Client: The target is a DUF4174 domain-containing protein from Pedobacter: MPILSLLIFVFSFGCYPPQFRDYREVILLAPHKEDATYIRQLQVLKADEKGLAERDIKLSTYFFDEGLPKEQLKLITKPHTFTIILLGKDGGEKYRSHQISSLNTLYKIIDVMPMRRAEMGK

The starting nanobody, numbered sequentially along its chain, is: EVQLQASGGGLVQAGGSLRLSCAASGRTGSTYTYAWFRQAPGKEREFVTAINWLFGSTSYTDSVKGRFTISRDNAKNTVYLEMNSLKPEDTAVYYCATRQPYLGKLLRKPEDYDYWGQGTQVTVSS

Predicted starting complex, target first:
């Protein structure tokens, strides 16, 4: 009776299932909350609340002067520097910049992703 | 990793006014949505109001519309509840709450919020 053997065999051949979140994440890193680049980037994001929500975007912000959580320390490639990062629903990094990023730049990257195309019925 | 301190409660006569404060500390850069809930004796905790300070949207339960105003001072990391035309029915412990980032309609259920302050008592005498 090989039910246990079948389960072991399935685990042995399969990739683990993808760990998908129900959101994509835009992460902003900045020296402090008064940083001019951070404020300008927020203004860009505020211009299209609906477009961000339609794409299930969670906006997370971390300030170097407050310290980053341990699990976010690996995001730092240039300390004390404005950084925008885009993570897909799989948690993978899809985009990074130390400069202001437009909504068009972010949406071009998101809208070609297979999961996003499925959400749009494509 | 976010701490909330609610204050400003007290005893006030019907028709009076009070301002509650909710001071936030810790990692507040991503806490865009703040809410006030209240709990009267023998009742469930109920939604009063919420603000998303990033996009400026607000939401109010019907019984407080026009009387209560939620606002935020970003420099002080403090959310305020201005309560005017107070009624005995407003008597409750008031709680402030916040959550991890979420873009969407303002959430009205207690289970939607991740961090809670200790309550502050508001008592409105007739």
């Amino acid at each position: 009776m090989p039910i246990l053997s079948l389960l072991i065999f399935v685990f042995s051949f399969g990739c683990y299932p993808p760990q998908f979140r129900d959101y994509r994440e835009v992460i902003l890193l900045a020296p402090h909350k008064e940083d001019a680049t951070y404020i300008r980037q927020l203004q860009v994001l505020k211009a299209d609340e609906k477009g961000l929500a339609e794409r299930d975007i969670k906006l997370s912000t971390y300030f170097f002067d407050e310290g980053l959580p341990k699990e976010q320390l690996k995001l730092i490639t240039k300390p004390h520097t404005f950084t925008i990062i885009l993570l897909g629903k799989d948690g993978g990094e899809k985009y990074r910049s130390h400069q202001i990023s437009s909504l068009n730049t972010l949406y071009k990257i998101i809208d070609v992703m297979p999961m996003r195309r499925a959400e749009m019925g494509k | 990793e976010v701490q909330l301190q609610a204050s400003g409660g007290g005893l006030v006569q019907a028709g009076g006014s009070l301002r509650l404060s909710c001071a936030a500390s810790g990692r507040t850069g991503s806490t865009y949505t703040y809410a006030w809930f209240r709990q009267a004796p023998g009742k469930e905790r109920e939604f009063v109001t919420a603000i998303n300070w990033l996009f400026g949207s607000t939401s109010y339960t019907d019984s407080v519309k026009g009387r209560f105003t939620i606002s935020r001072d970003n420099a002080k990391n403090t959310v305020y509840l201005e309560m005017n035309s107070l009624k005995p029915e407003d008597t409750a412990v008031y709680y402030c709450a916040t959550r991890q980032p979420y873009l969407g309609k303002l959430l009205r259920k207690p289970e939607d919020y991740d961090y809670w302050g200790q309550g502050t008592q508001v008592t409105v005498s007739s």

Consultant: All structures and binding effects discussed here are computed predictions, not measurements.

Client: What happens with asparagine in place of the binder's Arg27 and lysine in place of Phe55?

Consultant: Predicted binding is sharply reduced. In CDR1, Arg27 hydrogen-bonds to the target's Gly67 backbone and rests against Pro69. In CDR2, Phe55 lies against the target's Lys46, Glu49 and Leu52. Shortening one and charging the other may disrupt both patches, but the variant has no reliable placement. The starting design remains the template.

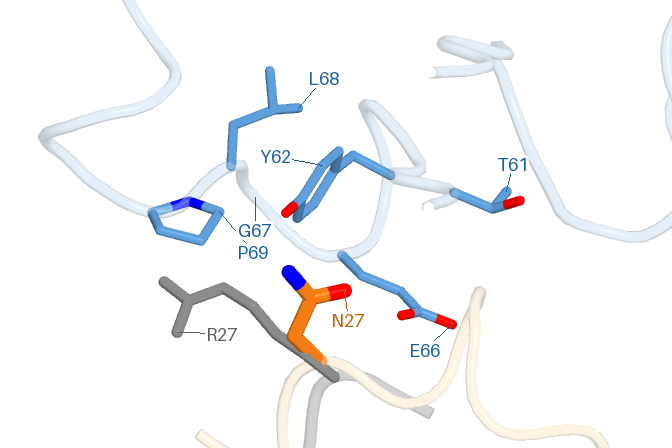
Asparagine in place of Arg27 near target Gly67 and Pro69, with the old side chain gray, the new one orange and target residues blue. Dashes in these pictures mark polar contacts in a single prediction; a bond that most other predictions lack is treated as absent in the text.

Client: What about serine in place of both Gly29 and Tyr32?

Consultant: This variant scores below the template and is set aside. Gly29 only grazes the target, whereas Tyr32 covers the target's Leu59 and hydrogen-bonds to Thr61. Losing that ring is a plausible cause, though the binding position is uncertain and neither change is isolated.

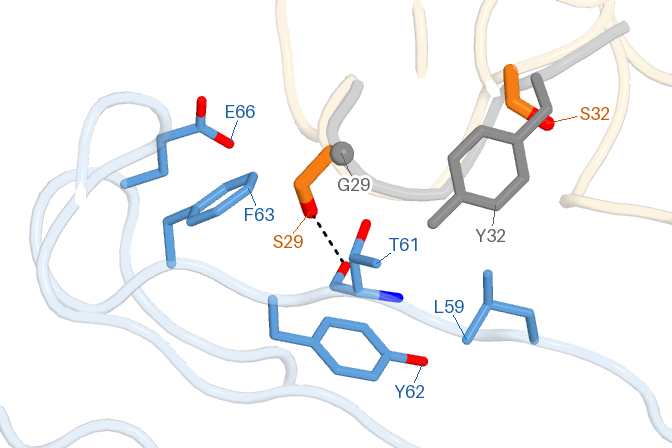
Serine in place of Gly29 and Tyr32, with target Leu59, Thr61 and Phe63.

Client: And isoleucine in place of Phe55, with tyrosine in place of Leu103?

Consultant: The predicted effect is strongly negative, with no dependable arrangement of the complex. Phe55 and CDR3's Leu103 both touch the target's Leu52, and Leu103 also meets Ile57. Reshaping both may spoil the fit around this hydrophobic patch, so both originals stay.

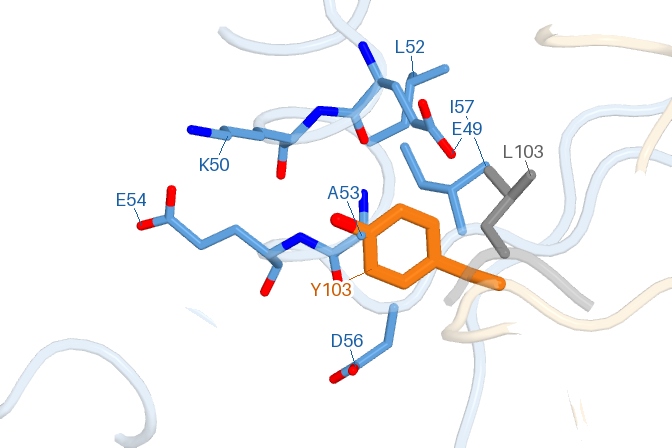
Tyrosine in place of Leu103, overlaid on the earlier pose, near target Leu52 and Ile57.

Client: How does tryptophan in place of Gly29 fare, with valine in place of Arg99?

Consultant: Predicted binding is improved, and this becomes the template. Neither new side chain keeps a steady target contact, but the binder shifts. Its Thr28 backbone now hydrogen-bonds to the target's Glu66, while Gln100 meets Ser60 and bonds to the Thr61 backbone. Ser30 and Tyr32 lose their bonds to Thr61, and Tyr32 leaves Leu59. The benefit may be indirect, through loop shape.

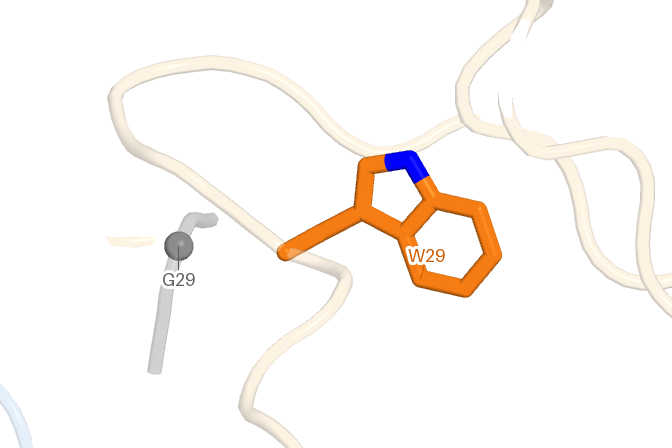
Tryptophan in place of Gly29, with the old binder overlaid on the new pose and no target residue close enough to draw.

Client: What does arginine in place of Tyr102 do?

Consultant: It is predicted to boost binding, so it joins the template. Like tyrosine, this CDR3 arginine lies against the target's Tyr23 and Lys58. Its positively charged tip adds a salt bridge to Asp22 and a hydrogen bond to that residue's backbone, which probably explains the gain.

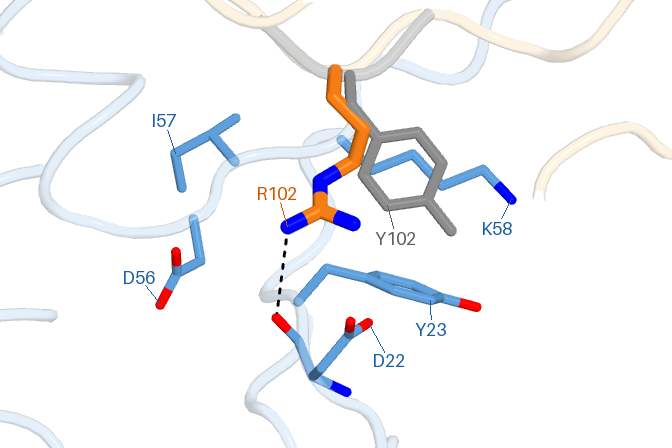
Arginine in place of Tyr102, beside target Asp22, Tyr23 and Lys58.

Client: Suppose we put isoleucine in place of both Leu54 and Asp112?

Consultant: That scores far below the template and is dropped. In CDR2, position 54 trades the target's Leu42 for Lys46 and Leu59. Position 112, in CDR3, has no lasting target contact either way. The binder's Thr31 leaves the target's Phe63 and bonds to Thr61, while Arg102 loses its bond to the Asp22 backbone. Either change could be responsible.

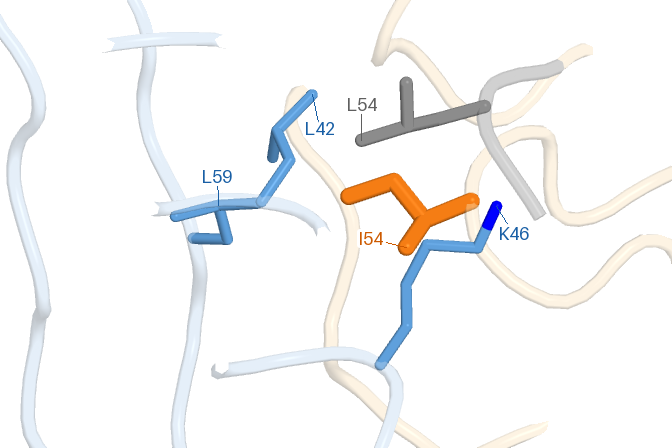
Isoleucine in place of Leu54, with target Leu42, Lys46 and Leu59.

Client: And isoleucine in place of Asp112 alone?

Consultant: This is computed to be highly unfavorable, so Asp112 stays. Although neither side chain engages the target, the binder's Thr28 loses its contacts with Phe63 and Glu66, and Arg102 again loses its bond to the Asp22 backbone. Aspartate may support the binder's own loop structure. This change alone could account for the previous result.

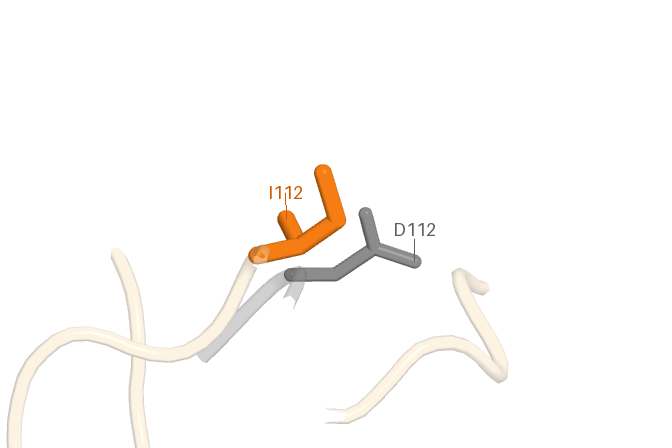
Isoleucine in place of Asp112, with no target residue near enough to show.

Client: What about leucine in place of Gly26, isoleucine in place of Thr31 and arginine in place of Gln100?

Consultant: Together they are predicted to diminish binding greatly, and the template stands. Gly26 merely brushes the target's Glu66, Thr31 sits against Thr61 and Phe63, and Gln100 engages Ser60 and the Thr61 backbone. A longer, charged residue at 100 might fit that strand poorly, but without a trustworthy pose the cause is unresolved.

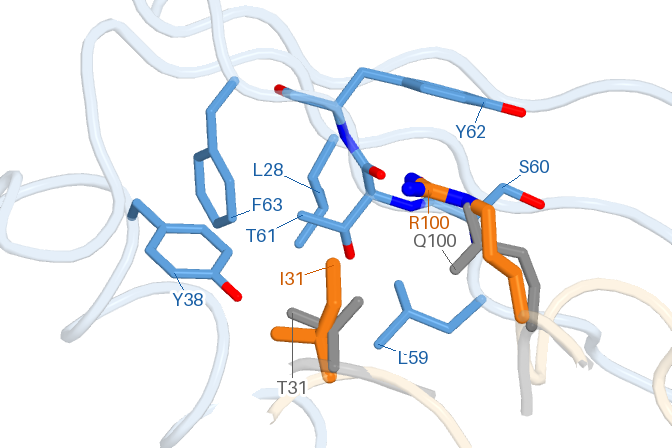
Arginine in place of Gln100 and isoleucine in place of Thr31, overlaid on the earlier pose, near target Ser60, Thr61 and Phe63.

Client: How about leucine in place of Arg27, isoleucine in place of Thr28 and alanine in place of Thr31?

Consultant: The variant scores well below the template, and its placement is unclear. Arg27 bonds to the target's Glu66 and Gly67 backbones, Thr28 bonds to the Thr61 backbone, and both threonines touch Phe63. The nonpolar replacements cannot make side-chain hydrogen bonds, which may loosen CDR1. None is kept.

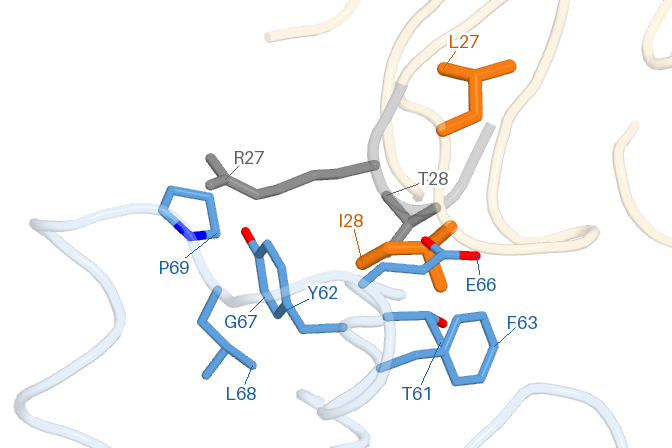
Isoleucine in place of Thr28 and leucine in place of Arg27, overlaid on the earlier pose, near target Thr61, Glu66 and Gly67.

Client: And isoleucine in place of Thr28, with leucine in place of Phe55?

Consultant: Predicted binding is greatly reduced, so the template holds. Thr28 loses the hydroxyl available to the target's Thr61 backbone, and Phe55 loses the flat ring lying against Lys46 and Glu49. Either could matter, and no convincing complex emerges to distinguish them.

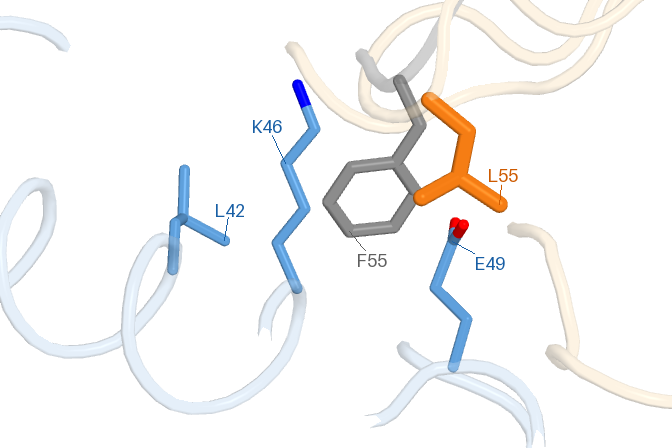
Leucine in place of Phe55, overlaid on the earlier pose, beside target Lys46 and Glu49.

Client: What follows from leucine in place of Thr31 and isoleucine in place of both Leu54 and Arg102?

Consultant: The predicted effect is positive, and all three enter the template. Ile102 gives up the bonds to the target's Asp22 but nestles against Tyr23, Asp56 and Lys58. Ile54 keeps the contact with Leu42, while Leu31 has no steady partner. As the binder shifts, Trp29 settles against the target's Tyr62 and Pro69, and Ser30 regains the Thr61 backbone. Arg27 leaves Pro69, and Thr28 leaves Phe63 and Glu66. The new packing may outweigh these losses, though no single change can take credit.

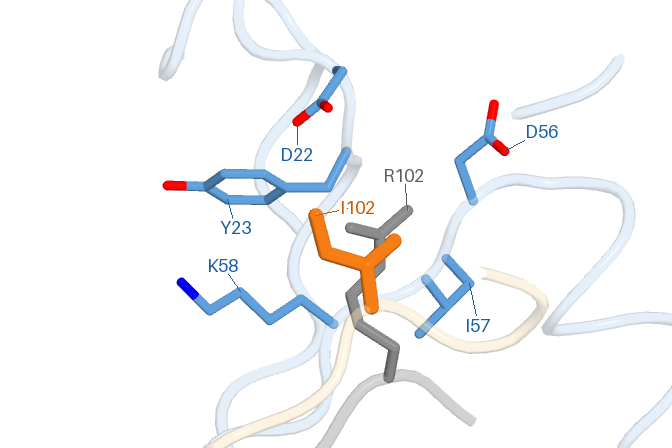
Isoleucine in place of Arg102, with target Asp22, Tyr23, Asp56 and Lys58.

Client: What about leucine in place of Phe55 with valine in place of Ile102?

Consultant: The pair is computed to be very unfavorable and is discarded. Phe55 now spans the target's Lys46, Glu49, Leu52 and Leu59, while Ile102 covers Tyr23, Asp56 and Lys58. Smaller side chains may leave gaps at both sites, although the modelled pose is too uncertain to tell.

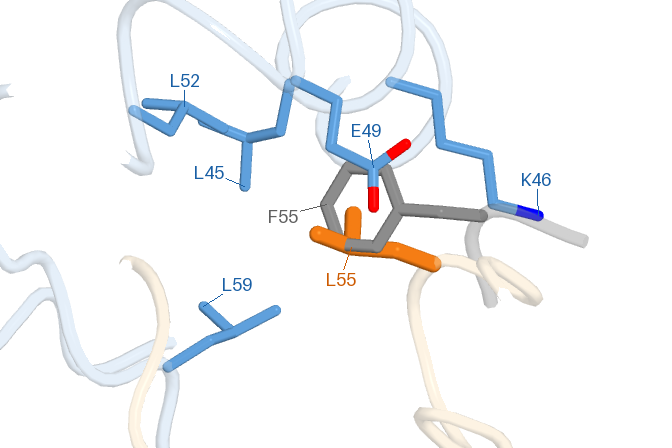
Leucine in place of Phe55, near target Lys46, Glu49, Leu52 and Leu59.

Client: And arginine in place of Ser30?

Consultant: Predicted binding is markedly reduced, and serine stays. Ser30 hydrogen-bonds to the target's Thr61 backbone, a close approach that suits a small polar residue. Arginine may be too bulky there, and the binder finds no well-defined position.

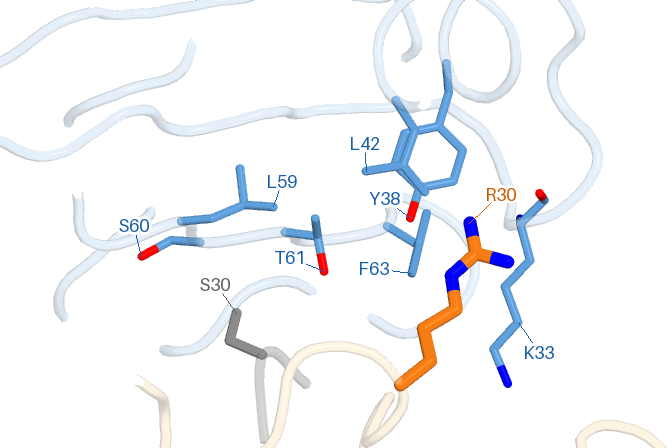
Arginine in place of Ser30, overlaid on the earlier pose, near target Leu59, Thr61 and Phe63.

Client: How does tryptophan in place of Ile102 do, with arginine in place of Lys105?

Consultant: It scores below the template and is not adopted. Trp102 keeps isoleucine's partners. In CDR3, Lys105 hardly reaches the target's Asp22, whereas Arg105 touches Ala53 and forms a salt bridge with Asp56. The binder also gains contacts with Glu25, Thr61 and the Leu59 backbone. However, its Ser30 loses the target's Thr61, Tyr32 loses Leu59 and Phe55 loses Leu52, which may cost more than the additions return.

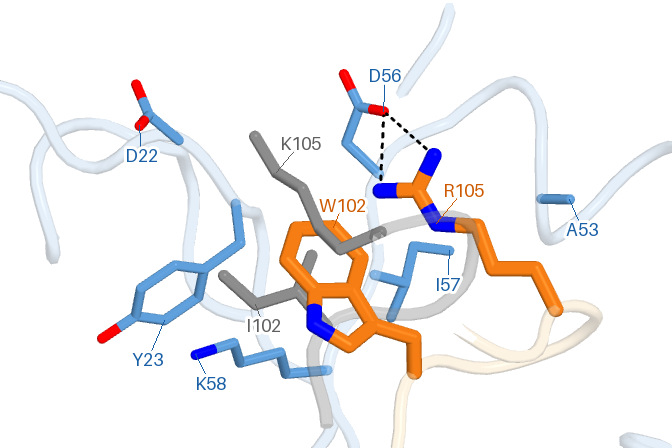
Tryptophan in place of Ile102 and arginine in place of Lys105, with target Tyr23, Ala53, Asp56 and Lys58.

Client: What about leucine in place of Gln100?

Consultant: It is predicted to diminish binding substantially and is not kept. Both side chains touch the target's Lys58, but only glutamine's amide hydrogen-bonds to Ser60 and the Leu59 backbone. The binder's Phe55 also slips off Leu52. This position appears to need a hydrogen-bonding group suited to the target's strand.

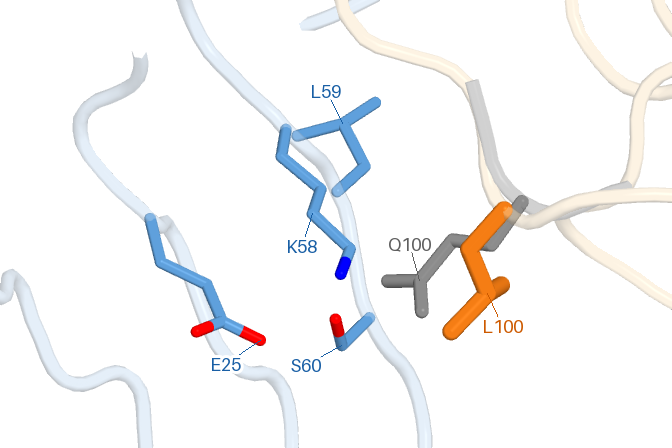
Leucine in place of Gln100, beside target Lys58, Leu59 and Ser60.

Client: Which design is best overall?

Consultant: The template carrying Trp29, Leu31, Ile54, Val99 and Ile102. It scores far above the start, with a confidently modelled interface: EVQLQASGGGLVQAGGSLRLSCAASGRTWSLYTYAWFRQAPGKEREFVTAINWIFGSTSYTDSVKGRFTISRDNAKNTVYLEMNSLKPEDTAVYYCATVQPILGKLLRKPEDYDYWGQGTQVTVSS

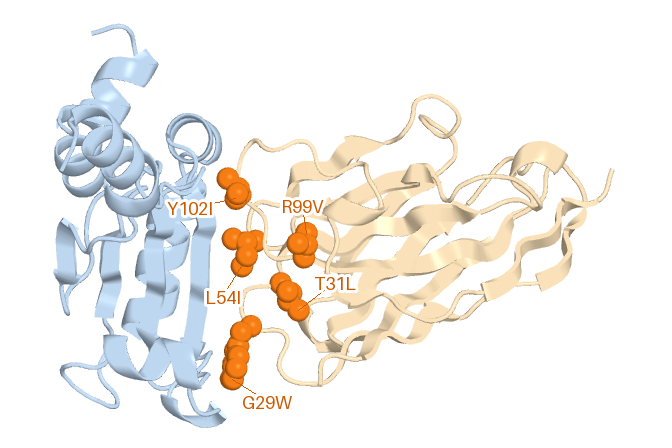
The final complex, with the target pale blue, the binder pale orange and side chains that differ from the start as orange spheres.

Client: What does this target want from a binder?

Consultant: The predictions favor hydrogen bonds along the target's strand from Ile57 to Thr61, made by the binder's small Ser30, Gln100's amide and Leu103's backbone. Hydrophobic packing surrounds them: Tyr32 on the target's Leu59, Ile54 on Leu42, Phe55 across Lys46, Glu49, Leu52 and Leu59, and Leu103 on Leu52, Ala53 and Ile57. Arg27 and Trp29 hold the region around the target's Glu66, and the binder's Ser57 bonds to Glu49. Position 102 accepts arginine or isoleucine against the target's Tyr23 and Lys58, so its salt bridge seems optional.

The predictions disfavor arginine at 30, leucine at 100 and isoleucine at 112, even though Asp112 has no steady target contact. Every variant replacing Arg27, Thr28 or Phe55 also scores much lower, so these are worth keeping, though none is changed alone.